# A nanobody against a RelE/ParE family toxin

The target, a type II toxin-antitoxin system RelE/ParE family toxin from Flavobacterium: MIYKIEWTFRAEISFFEEAQFILQKWNIYEVNKFESLVENELKRLSIHPMIGNFKVDNIYSLSISEQTTLFYKINKDLSLIELLLFWNNLRNPDDLIKLL

The starting nanobody: QVQLQESGGGSVQAGGSLRLSCVASGSTSSIFRTDWYRQAPGKQRELVAGIRRLDFTLYGDFVKGRFTISRDNAKNTVYLQMDSLKPEDTAVYYCAASKGLGLESEIGYWGHGTQVTVSS

The predicted pose of the binder on its target:
Amino acid sequence: MIYKIEWTFRAEISFFEEAQFILQKWNIYEVNKFESLVENELKRLSIHPMIGNFKVDNIYSLSISEQTTLFYKINKDLSLIELLLFWNNLRNPDDLIKLL
Amino acid sequence: QVQLQESGGGSVQAGGSLRLSCVASGSTSSIFRTDWYRQAPGKQRELVAGIRRLDFTLYGDFVKGRFTISRDNAKNTVYLQMDSLKPEDTAVYYCAASKGLGLESEIGYWGHGTQVTVSS
């Protein structure tokens, strides 16, 4: 069974902010690698929605890289994965609770 | 599934301006990103500018505010406004697109390119 991937507004903004961070710190080559890594992990997720770590209320986390964690929600009735946030692991974890 | 057609290239003198257009046709609703790349003879291809969903933009370092990428969704067109052109900007400019995340991981669609020539 393949789940559909839906992006929340916050997930889109946070994904772009991570790409901008990478571009500023490194280069476009590293941005392309990050975007490809995310795409590959979302393909895995669509086939195996339960590969992340359960948190609460059907919210899961999945480590994309050492610096980025994806938070997502599963709706089994709709075969749907809702992307919630691409989190920069260097940020203050107290801010994470406010964004979820 | 997606066809990209560039236009707007040509010859200008240094300090001039050009506006490139990239018109997309076919299955365009799932395009995740659209980029402009350029390649001069003997050089590697390099990112000029990119636009993502919600109109977030990225620019190559050499751009330094001289170029602006934008999009008109009603026309399925991405523009590159190039101002203050320098001879170093002479290259073939390519439009490139990739579909939304899920099943395809690479830039999958490329236009044929349009020549930009800037004379001193």
């Amino acid at each position: 069974m393949i789940y559909k991937i839906e992006w929340t507004f916050r997930a889109e903004i946070s994904f772009f902010e991570e790409a901008q961070f990478i571009l500023q710190k490194w280069n476009i080559y590293e941005v392309n690698k990050f975007e490809s890594l995310v795409e590959n992990e979302l393909k895995r997720l669509s086939i195996h929605p339960m590969i992340g770590n359960f948190k609460v209320d059907n919210i899961y986390s999945l480590s994309i890289s050492e610096q980025t964690t994806l938070f997502y929600k599963i709706n089994k009735d709709l075969s749907l994965i809702e992307l919630l946030l691409f989190w920069n692991n260097l940020r203050n974890p107290d801010d994470l609770i406010k964004l979820l | 599934q997606v066809q990209l057609q560039e236009s707007g290239g040509g010859s200008v003198q240094a300090g001039g301006s050009l506006r490139l257009s990239c018109v997309a046709s076919g299955s365009t609703s799932s395009i995740f990103r659209t980029d402009w790349y350029r390649q001069a003879p003997g050089k590697q291809r390099e990112l000029v500018a990119g636009i993502r969903r919600l109109d977030f933009t990225l620019y190559g370092d050499f751009v330094k505010g001289r170029f602006t990428i934008s999009r008109d969704n009603a026309k399925n067109t991405v523009y590159l406004q190039m101002d203050s052109l320098k001879p170093e900007d002479t290259a073939v400019y390519y439009c490139a697109a990739s579909k939304g995340l899920g099943l395809e991981s690479e830039i999958g669609y490329w236009g044929h390119g349009t020549q930009v020539t800037v004379s001193s």

The site was largely helical and lay between the target's Trp7 and Lys43, mixing hydrophobic side chains with polar and charged ones. All complexes were modeled, and every outcome is a prediction drawn from them rather than a measurement. Residues are numbered sequentially along each chain, not by an antibody scheme.

## 1. p.Phe32Gln

The first candidate replaced the binder's Phe32, in CDR1, with glutamine. The starting design had no reliable pose, so the phenylalanine's contacts were unknown. The candidate ranked better and became the current lead. Gln32 made no lasting contact with the target, which left the gain unexplained.

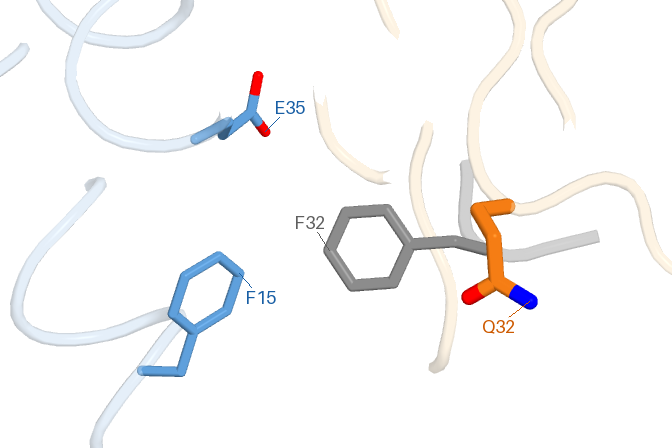
Here p.Phe32Gln is shown with the old side chain in gray, the new in orange, and the target's Phe15 and Glu35 in blue. Here and below, any dashes link polar atoms that lie close in one sampled model; the text counts only contacts that most of the models share.

## 2. p.Glu104Tyr

In CDR3, Glu104, which had no consistent partner on the target, became tyrosine. This scored far below the current lead, and the model could no longer place the binder with confidence. No direct contact accounted for that; the glutamate may have influenced the loop's shape.

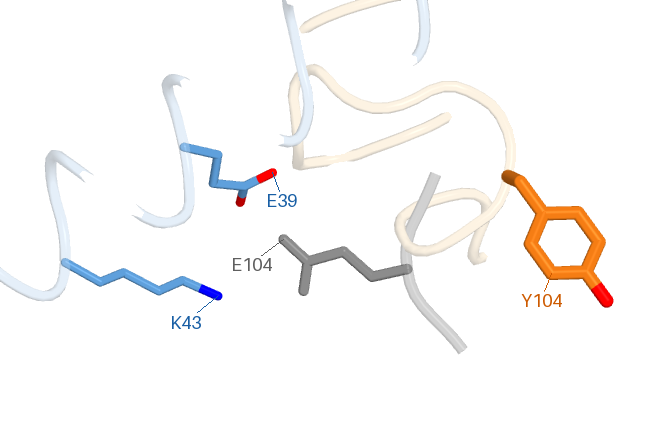
The p.Glu104Tyr variant is laid onto the earlier pose, near target Glu39 and Lys43.

## 3. p.Leu58Thr

Leu58 in CDR2 rested against the target's Leu23, Ile28 and Val31. With threonine there, the candidate ranked far worse and had no dependable pose. A shorter, more polar side chain may have covered this hydrophobic patch less well, at least with these neighbors in the binder.

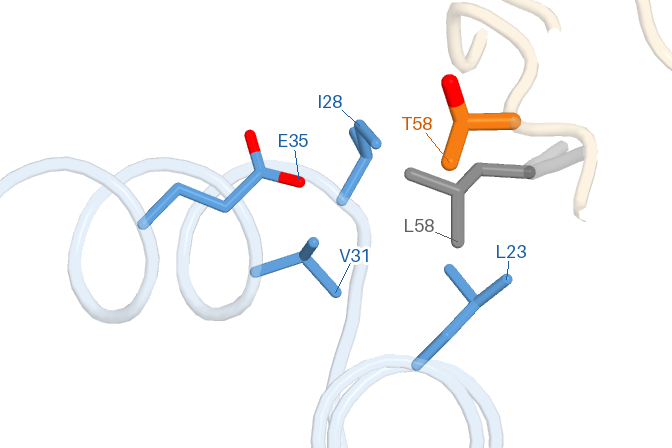
Target Leu23, Ile28, Val31 and Glu35 are drawn around p.Leu58Thr.

## 4. p.Phe56Tyr

This mutation added a hydroxyl to CDR2's Phe56, whose ring lay against target Phe16, Ala19 and Gln20. It was computed to be highly unfavorable, leaving the pose uncertain. Perhaps the hydroxyl lacked room, or would have been buried without a hydrogen-bond partner.

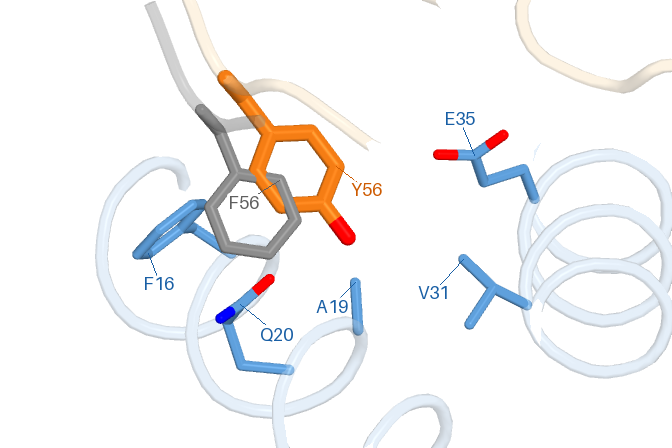
This view shows p.Phe56Tyr with target Phe16, Ala19, Gln20, Val31 and Glu35.

## 5. p.Leu101Asn

Asparagine replaced CDR3's Leu101, which nestled among target Trp7, Glu35, Val38 and Glu39 and hydrogen-bonded to Glu39 through its backbone. By the model, the candidate was far less likely to bind, and no trustworthy pose emerged. Asparagine could in principle keep the backbone bond, so lost nonpolar packing was the likelier cause.

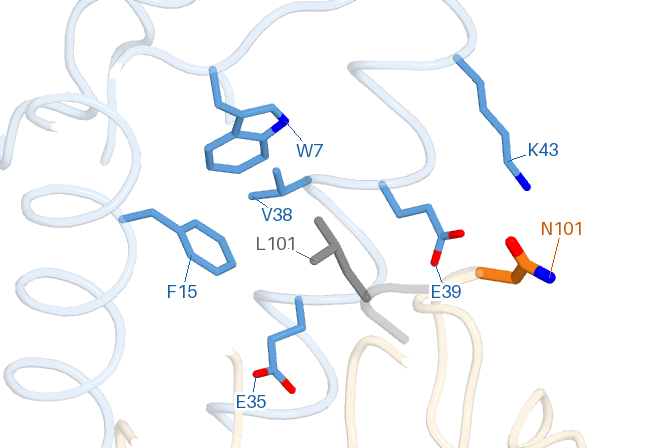
The p.Leu101Asn variant is overlaid on the earlier pose, among target Trp7, Phe15, Glu35, Val38 and Glu39.

## 6. p.Leu54Thr

CDR2's Leu54, lying against target Phe9, Glu12 and Phe16, was exchanged for threonine. The result ranked far lower, without a settled pose. Leucine's longer hydrocarbon side chain probably suited the aromatic rings better.

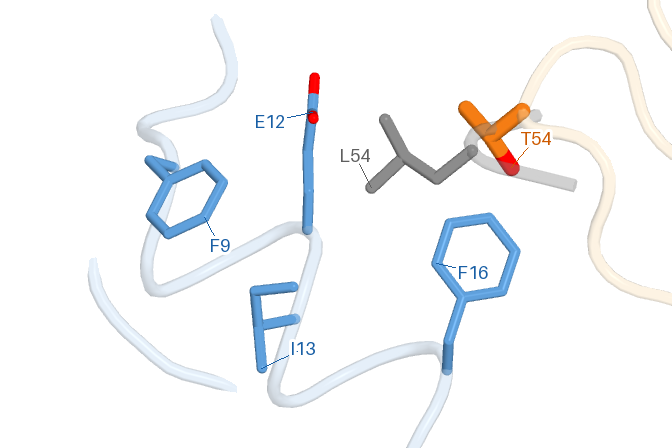
Target Phe9, Glu12, Ile13 and Phe16 frame p.Leu54Thr.

## 7. p.Tyr59Val

Tyr59 in CDR2 only grazed target Leu23 and Ile28, and here it became valine. This candidate scored above the current lead and took its place. Valine brushed the same residues, while three binder contacts disappeared: Arg52's hydrogen bond to target Asn32, Leu58's packing with Leu23, and Leu101's with Trp7. The contacts did not explain the gain, though valine's preference for strand conformations may have helped.

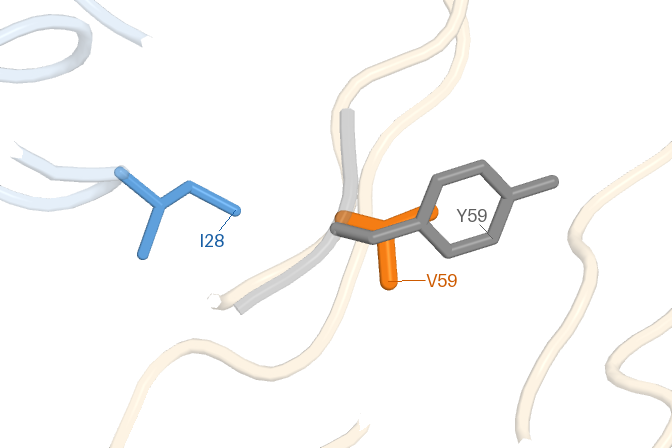
The p.Tyr59Val mutation appears beside target Ile28.

## 8. p.Arg33Gln

Glutamine replaced CDR1's Arg33, which formed a salt bridge with target Glu35. The candidate ranked worse. Gln33 hardly reached Glu35. Binder Phe56 traded target Gln20 for Ile13, Thr57's backbone hydrogen-bonded to Gln20, and Leu101 regained Trp7, but these apparently could not make up for the lost charge pair.

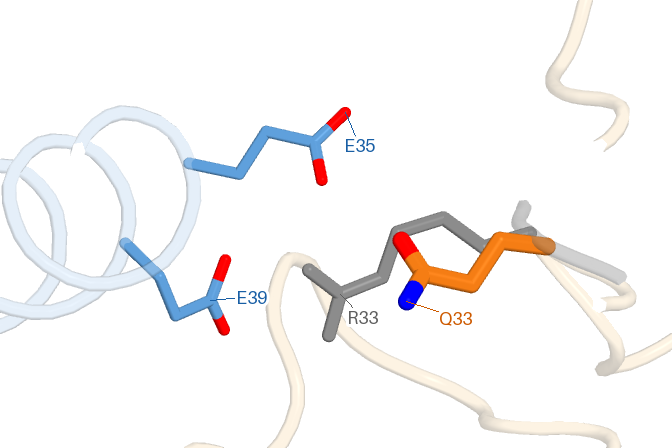
Target Glu35 and Glu39 are shown with p.Arg33Gln.

## 9. p.Arg53Asn/p.Leu58Ile/p.Leu101Asn/p.Ser105Lys

Four binder residues changed together. In CDR2, Arg53 had paired with target Glu12, and Leu58 had covered Ile28 and Val31. In CDR3, Leu101 had contacted target Phe15 and Glu39, and Ser105 had hydrogen-bonded to Lys43. The set scored far below the current lead and lacked a reliable pose. Blame could not be divided, although p.Leu101Asn had already been very unfavorable alone.

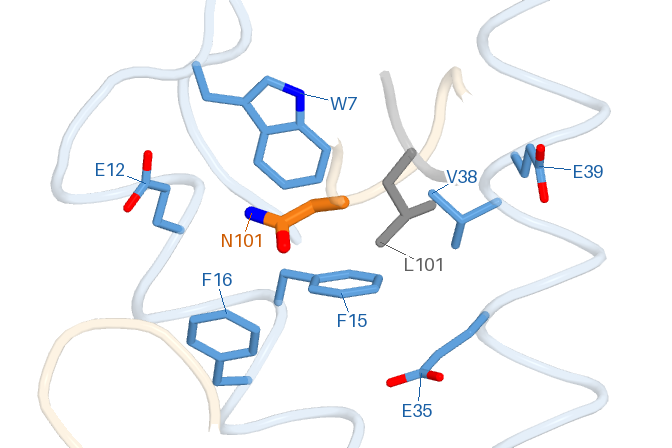
Of the four mutations, p.Leu101Asn is shown, with target residues including Trp7, Phe15, Val38 and Glu39.

## 10. p.Leu58Gly

This mutation removed the binder's Leu58 side chain from target Ile28 and Val31. It ranked lower. Gly58 only skimmed Leu23 and Ile28, but binder Phe56 picked up Leu23 and Val31, and Arg52 recovered its bond to target Asn32. That compensation may explain why glycine cost less than threonine had in an earlier background.

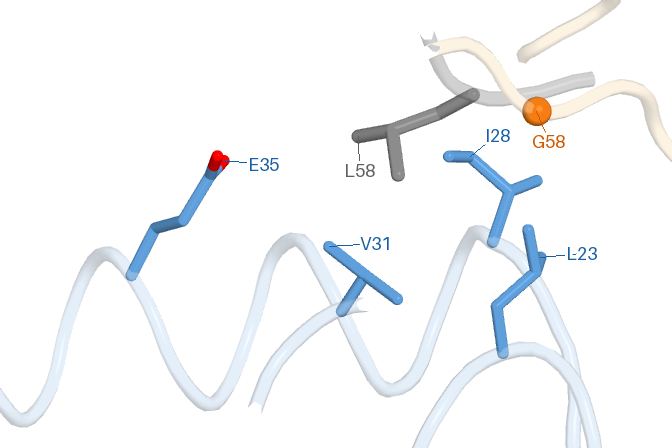
The view centers on p.Leu58Gly, with target Leu23, Ile28, Val31 and Glu35.

## 11. p.Leu54Gly

Binder Leu54, now against target Phe9 and Glu12, became glycine. The change was computed to be strongly unfavorable, and confidence in the pose was lost. Together with the threonine result, this suggested that leucine's nonpolar bulk helped anchor CDR2.

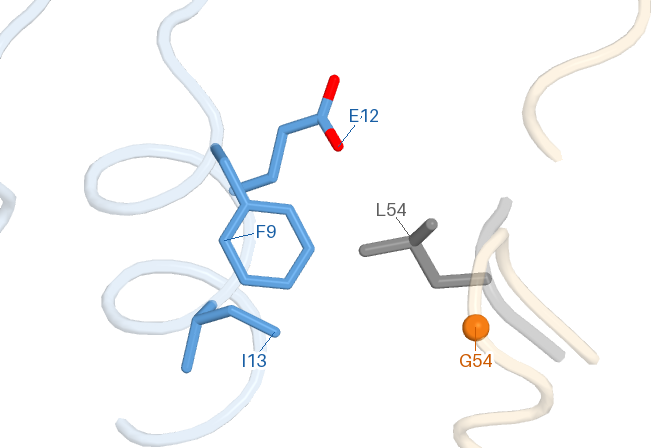
Target Phe9, Glu12 and Ile13 accompany p.Leu54Gly.

## 12. p.Arg53Tyr/p.Leu54Phe/p.Gly100Phe/p.Glu104Gln

This candidate introduced three aromatic rings and a glutamine. Binder Arg53 had bridged to target Glu12, Leu54 had met Phe9 and Glu12, Gly100 had grazed Glu39, and Glu104 had no stable partner. It ranked far worse, with no convincing pose. Crowding or the missing salt bridge could have been responsible, but neither was isolated.

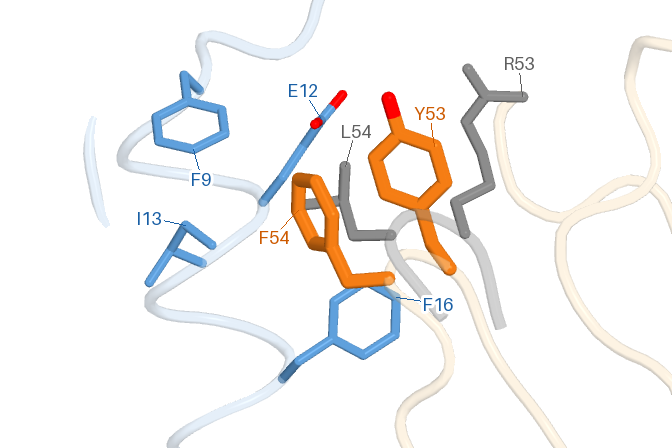
Both p.Leu54Phe and p.Arg53Tyr are drawn with target Phe9, Glu12, Ile13 and Phe16.

## 13. p.Glu104Gly

Binder Glu104, still without a lasting target contact, became glycine. The model judged this less likely to bind. Gly104 found no partner either; binder Leu54 gained target Ile13, but Arg33 lost its salt bridge with Glu35. The glutamate may therefore have supported the interface indirectly.

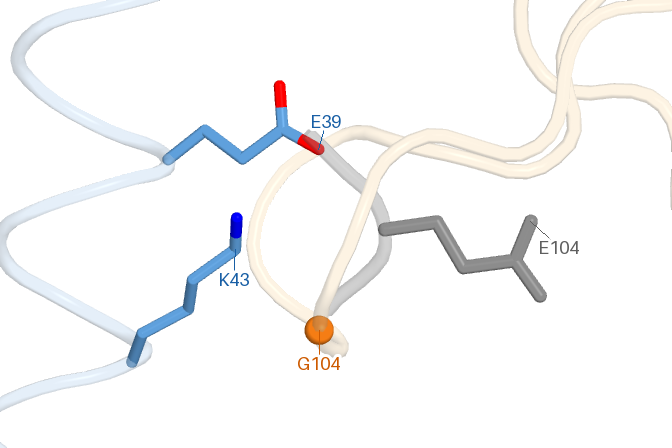
Target Glu39 and Lys43 are shown near p.Glu104Gly.

## 14. p.Gly102Ser

Serine replaced CDR3's Gly102, which had no regular contact with the target. The candidate ranked far higher and became the current lead. Ser102 settled against target Ser36 and hydrogen-bonded to Glu39 through both backbone and side chain. Binder Leu54 also gained Ile13, and Leu101 regained Trp7. A small hydroxyl donor suits a carboxylate, and replacing glycine may also have steadied the loop.

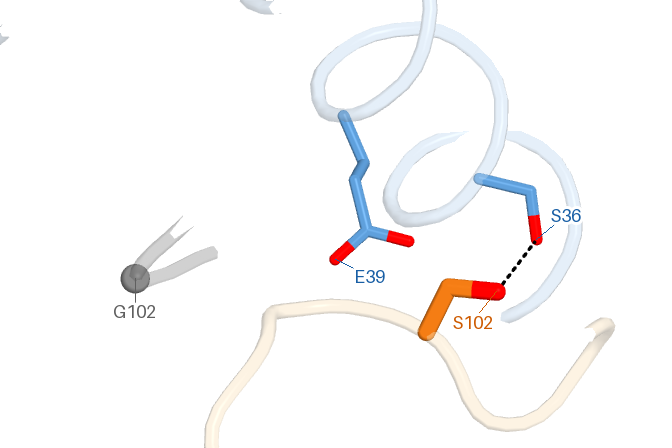
For p.Gly102Ser, the old binder is laid onto the new pose, beside target Ser36 and Glu39.

## 15. p.Gln32Tyr/p.Arg33Lys/p.Thr57Lys/p.Leu58Thr

These mutations spanned CDR1 and CDR2. Binder Gln32 had no firm contact, and Arg33 had bonded to target Asn32 and Glu35. Binder Thr57 had brushed target Leu23, and Leu58 had covered Ile28 and Val31. The combination scored above the current lead, and all four mutations were carried forward.

Tyr32 lay against target Phe16 and Glu35, hydrogen-bonding to the latter, while Lys33 kept the salt bridge. Lys57 still only grazed Leu23, and Thr58 met Leu23, Ile28 and Val31. The binder's framework Leu47 left target Asn32 for Tyr29, adding a backbone hydrogen bond. Binder Arg52 bonded to target Asn32 but lost its packing with Glu35, and Leu54 lost Ile13. No single mutation could be credited. Threonine at 58, so costly earlier, was evidently tolerated in this setting.

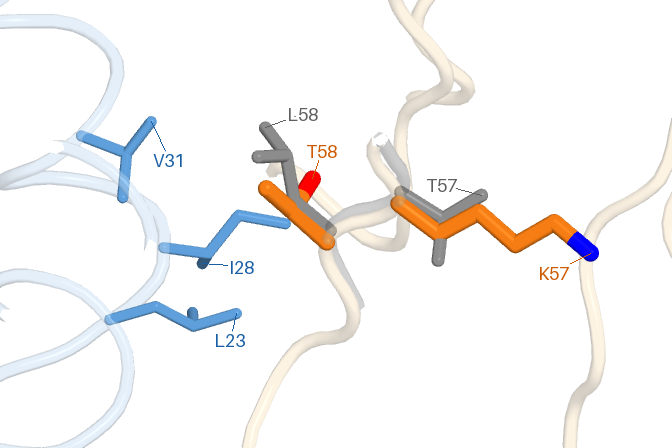
The p.Leu58Thr and p.Thr57Lys mutations appear with target Leu23, Ile28 and Val31.

## 16. p.Val59Pro

Binder Val59, in light contact with target Leu23 and Ile28, became proline. This ranked worse. Proline kept those faint contacts, but neighboring Thr58 lost Leu23, perhaps because the rigid ring distorted the backbone.

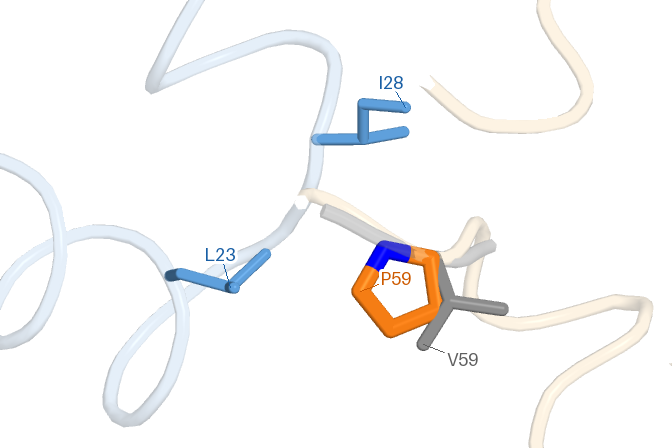
Target Leu23 and Ile28 lie beside p.Val59Pro.

## 17. p.Leu54Ser/p.Phe56Gln/p.Leu101Arg/p.Ser102Glu

Four interface residues became polar or charged alternatives. In CDR2, Leu54 had touched target Glu12 and Phe16, and Phe56 had touched Phe16, Ala19 and Gln20. In CDR3, Leu101 had packed with target Phe15, Glu35, Val38 and Glu39, and Ser102 had met Ser36 and bonded to Glu39. The candidate scored far below the current lead and could not be placed reliably. Losing three hydrophobic anchors and putting an acid beside Glu39 were plausible, inseparable causes.

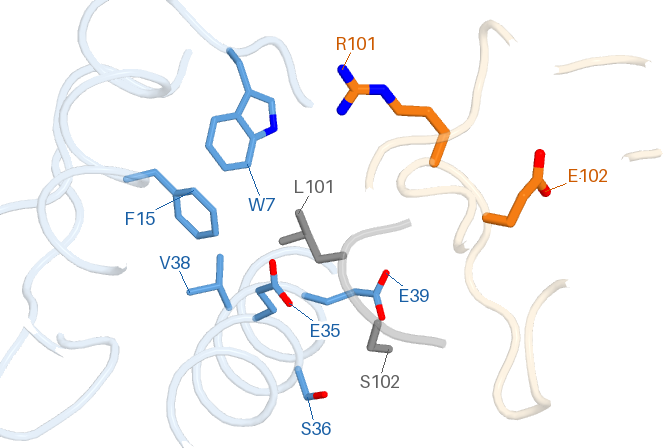
The variant with p.Leu101Arg and p.Ser102Glu is laid onto the earlier pose, near target Phe15, Ser36, Val38 and Glu39.

## 18. p.Ser30Asn

CDR1's Ser30, which made no sustained target contact, became asparagine. The candidate ranked about level with the current lead and was not kept. Asn30 also stayed clear of the target, consistent with a position outside the interface.

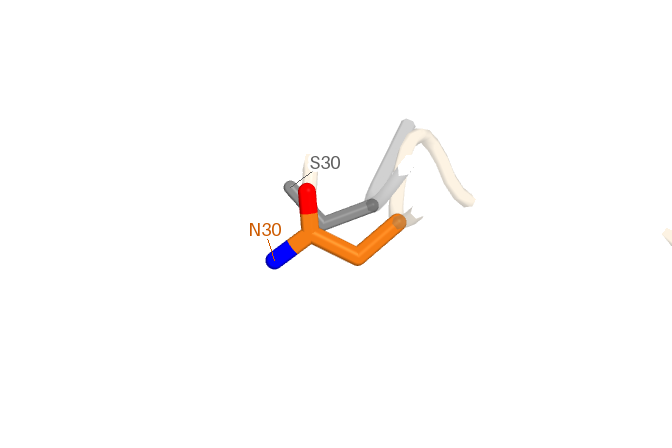
The p.Ser30Asn mutation is shown with no target residue close enough to draw.

## 19. p.Arg53Lys/p.Val59Tyr/p.Gly100Glu/p.Ser102Thr

Before these mutations, binder Arg53 paired with target Glu12 and leaned on Phe16, Val59 skimmed Leu23 and Ile28, Gly100 grazed Glu39, and Ser102 met Ser36 and bonded to Glu39. The combination was computed to be very unfavorable. Lys53 kept Phe16 but not the salt bridge, Tyr59 just reached Ile28, and Glu100 found no partner. Thr102 contacted target Ile5 instead, and Thr58 lost Val31. The missing bonds to Glu12 and Glu39 probably mattered, though no mutation was tested separately here.

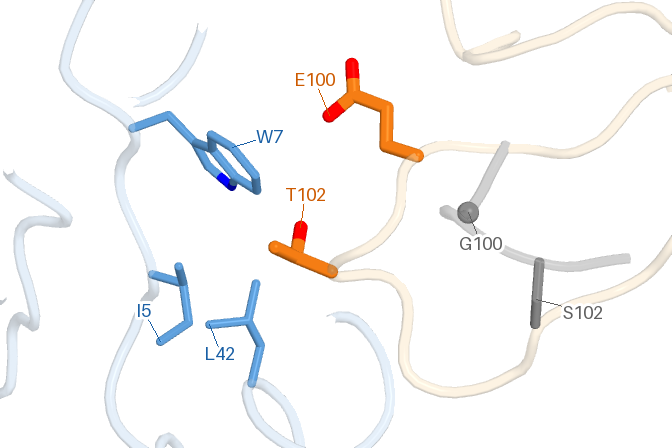
For p.Ser102Thr and p.Gly100Glu, the old binder is laid onto the new pose, with target Ile5, Trp7 and Leu42.

## What the predictions favored

The best design overall was candidate 15: QVQLQESGGGSVQAGGSLRLSCVASGSTSSIYKTDWYRQAPGKQRELVAGIRRLDFKTVGDFVKGRFTISRDNAKNTVYLQMDSLKPEDTAVYYCAASKGLSLESEIGYWGHGTQVTVSS

It carried p.Phe32Tyr/p.Arg33Lys/p.Thr57Lys/p.Leu58Thr/p.Tyr59Val/p.Gly102Ser, ranked far better than the start, and had a confidently predicted interface.

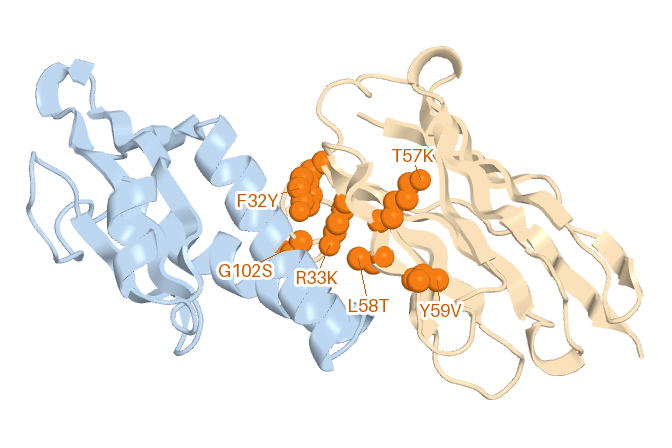
The whole final complex shows the target in pale blue and the binder in pale orange, with side chains that differ from the start as orange spheres.

The predictions favored three hydrophobic anchors on the binder: Leu54 by target Phe16, Phe56 against Phe16, Ala19 and Gln20, and Leu101 against Phe15 and Val38. Binder position 58 covered target Leu23, Ile28 and Val31, with leucine or, depending on context, threonine. Framework Leu47 extended that contact to target Ile28 and Tyr29.

Around these anchors, the target's acids were best met by positive charges and hydrogen-bond donors. Target Glu12 paired with Arg53; Glu35 with Lys33, Arg52 and Tyr32; and Glu39 with Ser102, Ser105 and the Leu101 backbone. Binder Asp35 and Arg52 also bonded to target Asn32, while binder Glu106 remained a possible source of repulsion near Glu39.

The predictions argued against shrinking the anchors or making them polar, removing the positive charge at 33, choosing proline or tyrosine over valine at 59, and replacing Glu104, even though it made no steady contact with the target.